# Nanobody substitutions against a Nitrosopumilus output domain-containing protein

Target, the Nitrosopumilus output domain-containing protein from Thermoprotei: MSRSASLVKRKLEVIYEKFINLQGADFERVLQFHMSLRNIKNVKEVFVKEPLKFKEAFIDIFGEAAWYIMLDVLKNICRKAGIEEKMLEELFGLNRNEKEGDILQNI

Starting nanobody binder (both chains are numbered sequentially): QVQLQESGGGLVQAGGSLRLSCAASGSISSINIMGWYRQAPGKQRELLASIPRFGNPEYADSVKDRFTISRDNAKNTVYLQINSLKPEDTAVYYCNSLVFVSHRGLLSYWGQGTQVTVSS

All structures and binding outcomes here are computational predictions, not measurements.

## The edge of CDR3

Trial 1. What does threonine in place of the binder's Ser108 do?

Result: The ranking is about level, so the starting design remains the template, the best design so far. Serine has no stable partner, whereas threonine rests against target Asp26. Binder Asn32 loses its contacts with target Phe62, perhaps offsetting that gain.

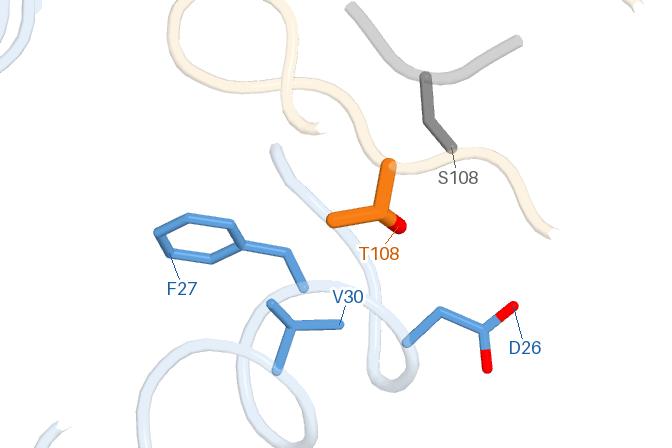
Threonine (orange) in place of Ser108 (gray), with target Asp26, Phe27 and Val30 (blue). Here and below, any dashes link polar atoms that lie close in one sampled model; a bond that most other predictions lack is treated as absent in the text.

## CDR2 and the surrounding loops

Trial 2. How does the binder fare with leucine in place of Ile33, phenylalanine in place of Ser50 and phenylalanine in place of Val101, one in each CDR?

Result: It ranks lower, and all three are discarded. Originally, Ile33 lies against target His34 and Phe62, while Ser50 grazes target His34 and Val101 target Ile69. The variant cannot be placed reliably, and no single substitution can be blamed.

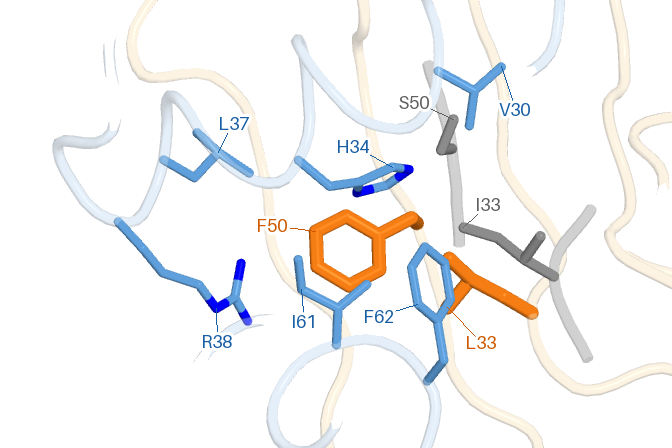
Leucine in place of Ile33 and phenylalanine in place of Ser50, with target Val30, His34 and Phe62.

Trial 3. What follows from glutamine in place of the binder's Ser50?

Result: Predicted affinity falls, so serine stays. Glutamine turns a light touch on target His34 into packing and a hydrogen bond, gains that leave the decline unexplained.

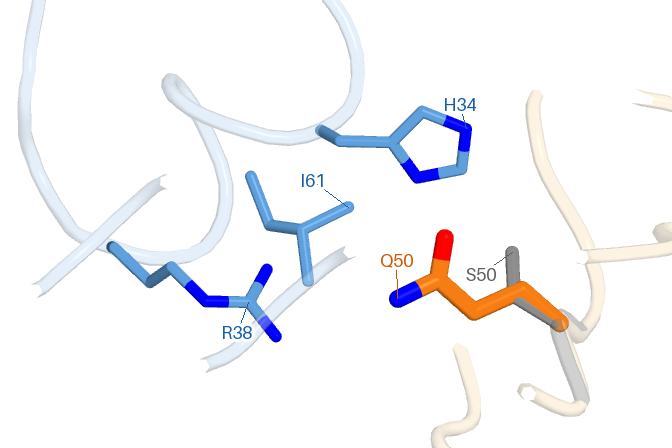
Glutamine in place of Ser50, the old binder overlaid on the new pose, with target His34, Arg38 and Ile61.

Trial 4. What about tyrosine in place of Glu58 in CDR2?

Result: The modelled interface improves, and this becomes the template. A salt bridge to target Arg38 gives way to packing against target Phe33, Ser36 and Leu37, a largely hydrophobic patch that plausibly suits a ring. Binder framework residues Tyr37 and Arg45 also reach target Asp26, although binder Leu106 loses its backbone hydrogen bond to target Gln23.

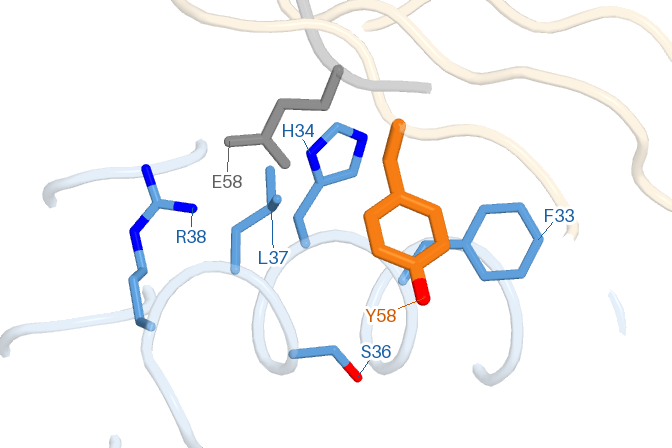
Tyrosine in place of Glu58, with target Phe33, Ser36, Leu37 and Arg38.

Trial 5. How does histidine in place of the binder's Ser50 compare?

Result: It ranks far lower and is dropped. In this template, serine packs against target His34 and hydrogen-bonds to it; histidine yields no dependable pose. Together with the glutamine result, this suggests limited room here.

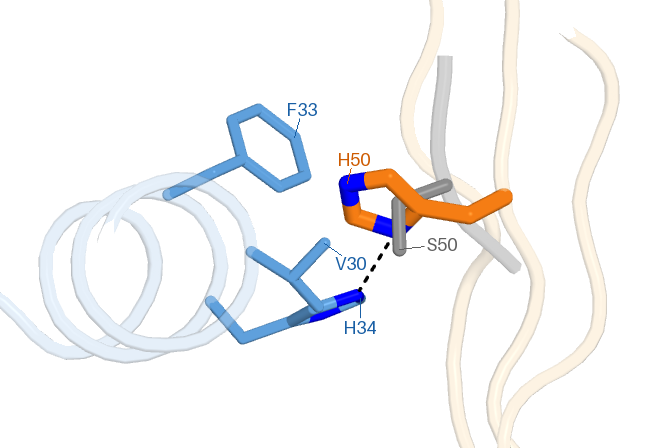
Histidine in place of Ser50, with target Val30, Phe33 and His34.

## Across the three CDRs

Trial 6. On this template, what does threonine in place of the binder's Ser108 do?

Result: Predicted affinity holds steady, and serine stays. Neither residue has a lasting target contact. Elsewhere, binder Ile31 meets target Ala66, while binder Asn32 loses its hydrogen bond to target Phe62.

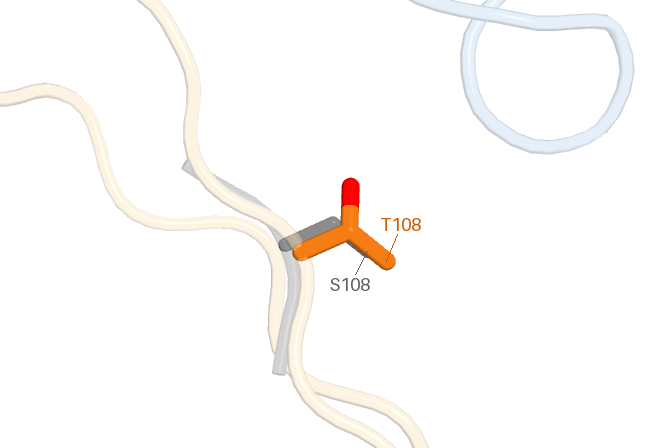
Threonine in place of Ser108, with no target residue near enough to draw.

Trial 7. What happens with isoleucine in place of the binder's Tyr58?

Result: The modelled interface deteriorates sharply, so tyrosine is retained. Isoleucine keeps target Leu37 but loses Phe33 and Ser36, and binder Tyr37 and Arg45 release target Asp26. Its branched shape may fit this patch poorly despite being hydrophobic.

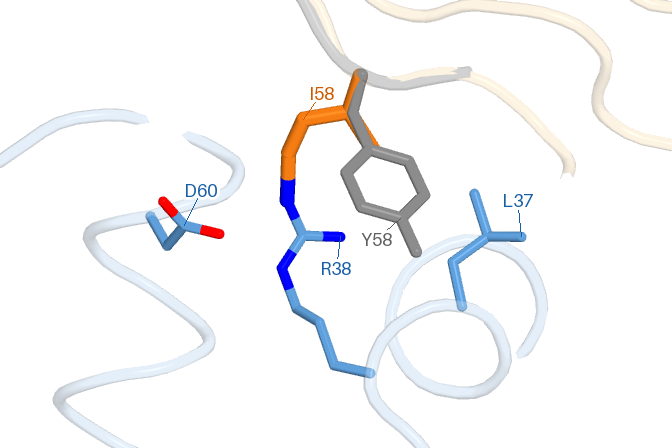
Isoleucine in place of Tyr58, the old binder overlaid on the new pose, with target Leu37, Arg38 and Asp60.

Trial 8. What is the effect of phenylalanine in place of Gly105 in CDR3?

Result: Predicted affinity falls steeply, and glycine stays. Glycine only brushes target Ile69 and Val73. The ring presses against target Gln23 and Val73, but binder Tyr37 loses target Asp26 and binder Leu98 loses target Phe27, suggesting that the bulk disturbs packing elsewhere.

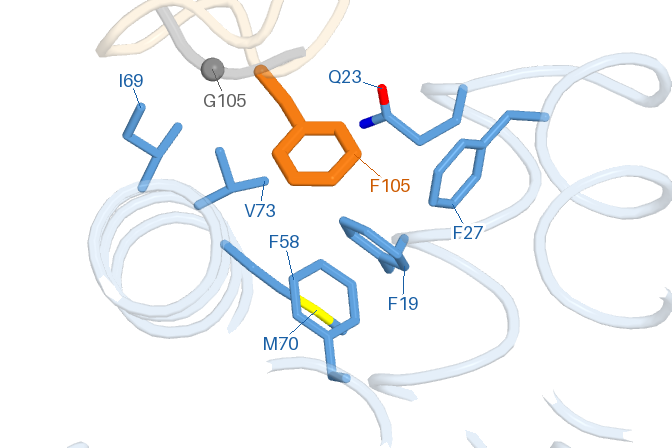
Phenylalanine in place of Gly105, with target Gln23, Phe27, Ile69 and Val73.

Trial 9. How does phenylalanine in place of Asn32 in CDR1 fare?

Result: It ranks much lower and is set aside. Asparagine hydrogen-bonds to the backbone of target Phe62. The ring cannot do so and lies on target Ala66 instead, while binder Ile33 and Leu47 lose target Val30.

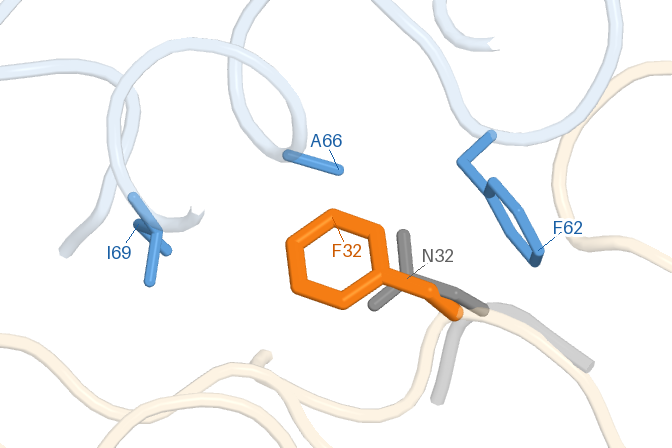
Phenylalanine in place of Asn32, with target Phe62, Ala66 and Ile69.

Trial 10. What if the binder has threonine in place of Ile33, threonine in place of Pro52 and alanine in place of Phe100?

Result: Predicted affinity rises, and all three enter the template. In CDR1, Thr33 keeps target Val30 and Phe62 but loses His34, which CDR2's Thr52 touches as proline does. In CDR3, Phe100 packs against target Phe27, Phe58, Phe62, Ala66 and Ile69, whereas alanine merely skims Ile69.

Elsewhere, binder Asn32 and Ser50 gain packing on target Phe62 and Phe33 respectively, and binder His103 hydrogen-bonds to target Asp72, though binder Tyr37 and Arg45 lose target Asp26. The loops may settle better with less bulk, but no substitution can take individual credit.

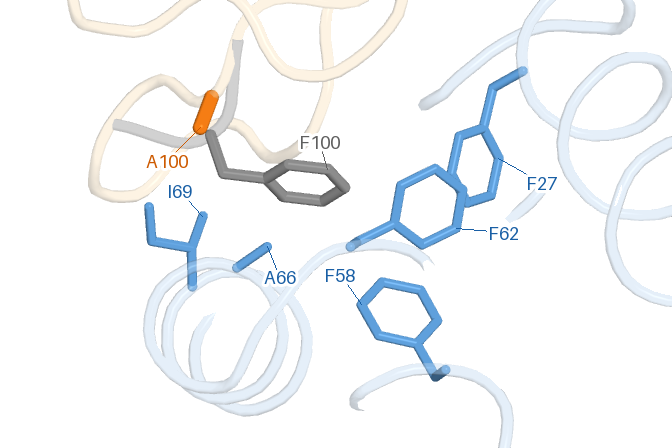
Alanine in place of Phe100, with target Phe27, Phe58, Phe62, Ala66 and Ile69.

## CDR1 and CDR3

Trial 11. What comes of phenylalanine in place of the binder's Thr33?

Result: The design ranks far lower, so threonine stays. Threonine sits against target Val30 and Phe62, the ring against target Phe27 and Phe62. The binder shifts and its Leu47 leaves target Arg29 and Phe33, possibly because the ring needs more space.

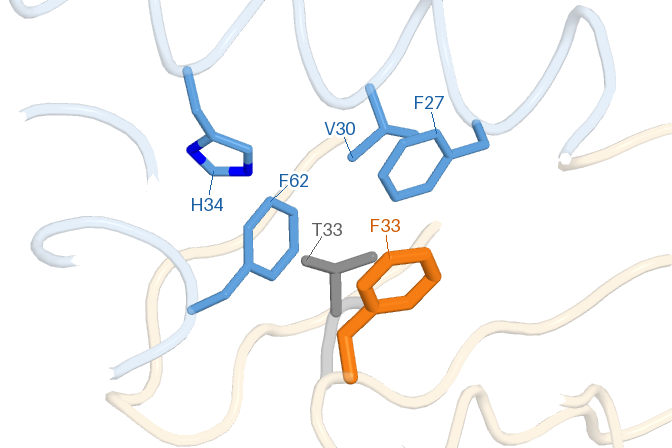
Phenylalanine in place of Thr33, with target Phe27, Val30, His34 and Phe62.

Trial 12. What about glutamine in place of the binder's Gly105?

Result: The modelled interface deteriorates greatly, and the template stands. Like glycine, glutamine hardly reaches target Ile69 and Val73. However, the binder moves, its Ser50 loses packing on target Phe33 and His34, and its Arg104 nears the similarly charged target Arg79. Both substitutions here suggest that glycine's size or flexibility matters.

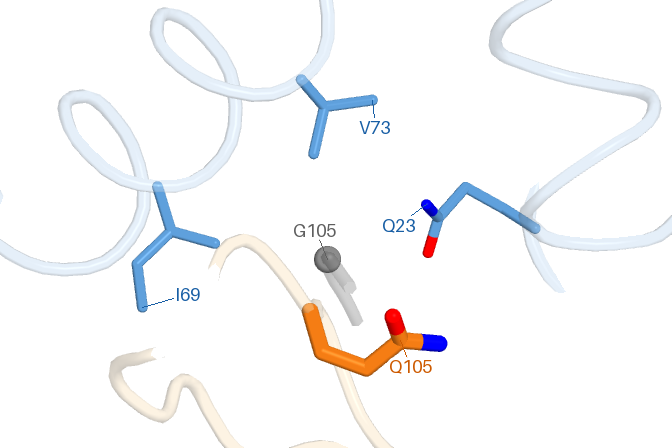
Glutamine in place of Gly105, with target Gln23, Ile69 and Val73.

Trial 13. How does leucine in place of Ser102 in CDR3 compare?

Result: It ranks about the same and is not adopted. Serine grazes target Ile69, whereas leucine packs against target Leu104, a hydrophobic contact with no evident benefit.

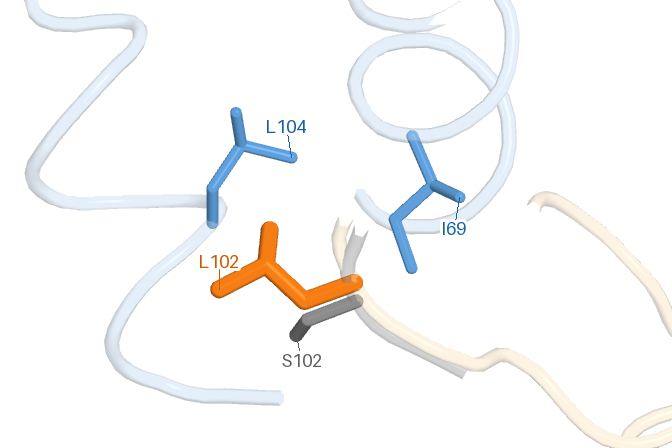
Leucine in place of Ser102, with target Ile69 and Leu104.

Trial 14. What does glutamine in place of the binder's Asn32 do?

Result: Predicted affinity is essentially unchanged, and asparagine stays. The longer amide loses the hydrogen bond to target Phe62's backbone but still packs against that residue, so the bond itself appears dispensable here.

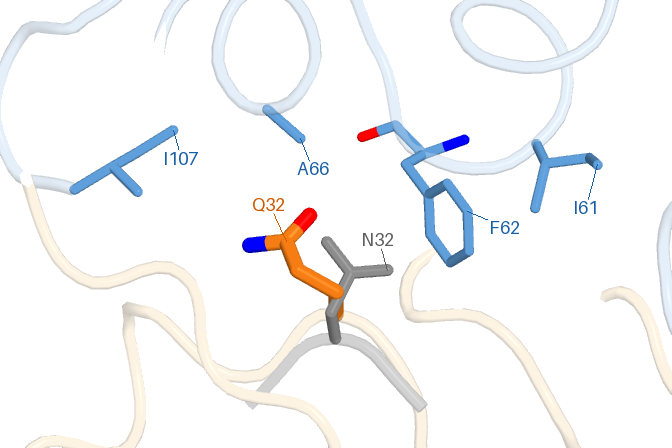
Glutamine in place of Asn32, with target Ile61, Phe62 and Ala66.

## CDR2 and CDR3

Trial 15. What happens with asparagine in place of the binder's Tyr58?

Result: The design ranks higher and becomes the template. Asparagine gives up target Ser36, keeps Phe33 and Leu37, and adds a hydrogen bond to Phe33's backbone. Binder Thr52 also gains target Ile61. The compact amide may help by combining packing with a polar anchor.

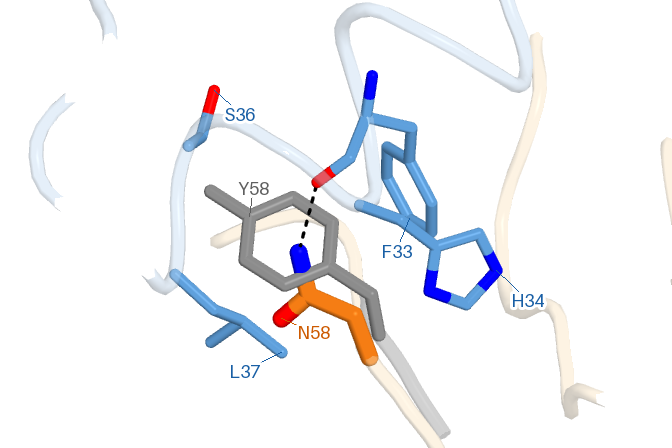
Asparagine in place of Tyr58, with target Phe33, Ser36 and Leu37.

Trial 16. What follows from phenylalanine in place of Arg104 in CDR3?

Result: Predicted affinity falls sharply, so arginine is kept. Its backbone hydrogen bond to target Gln23 disappears, and the ring finds no consistent partner. The binder repositions, its Thr33 leaving target Val30 and Phe62. Arginine may therefore help maintain the loop's placement.

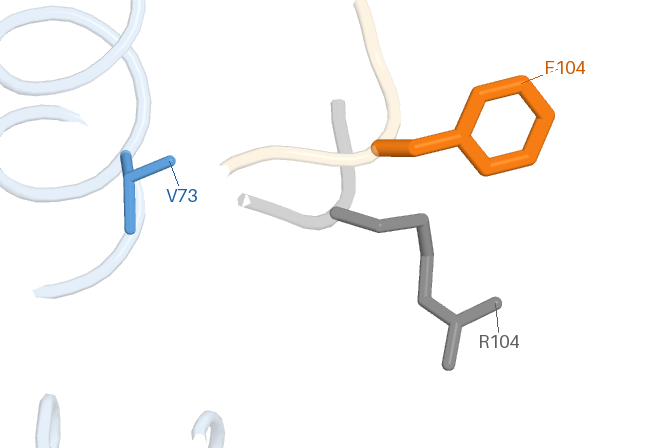
Phenylalanine in place of Arg104, with target Val73.

## The whole interface

The best design comes from trial 15 and ranks far higher than the start. It carries threonine in place of Ile33, threonine in place of Pro52, asparagine in place of Glu58 and alanine in place of Phe100.

Its sequence: QVQLQESGGGLVQAGGSLRLSCAASGSISSINTMGWYRQAPGKQRELLASITRFGNPNYADSVKDRFTISRDNAKNTVYLQINSLKPEDTAVYYCNSLVAVSHRGLLSYWGQGTQVTVSS

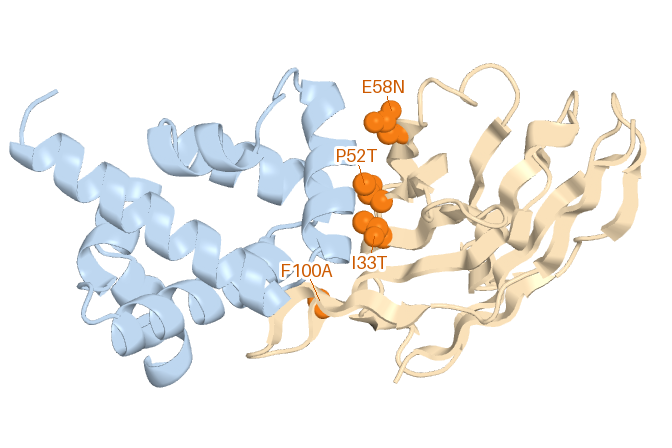
The final complex, target pale blue and binder pale orange, with side chains that differ from the start as orange spheres.

The predictions favor covering the target's hydrophobic helical surface, around Phe27, Val30, Phe33 and Phe62, with binder Thr33, Leu47, Phe54, Leu98 and Leu106. Hydrogen bonds complete this confidently modelled interface: binder His103 to target Asp72, the binder's Arg104 and Leu106 backbones to target Gln23, and binder Ser108 and Trp110 to target Asp26.

At binder position 58, they favor a side chain that reaches target Phe33 as well as Leu37, with asparagine ahead of tyrosine. They also favor small, polar serine at 50, an amide at 32, arginine at 104, glycine at 105, and Thr33, Thr52 and Ala100 as a group. They disfavor isoleucine at 58, larger residues at 50 or 105, and phenylalanine at 32, 33 or 104, hydrophobic though the target surface is.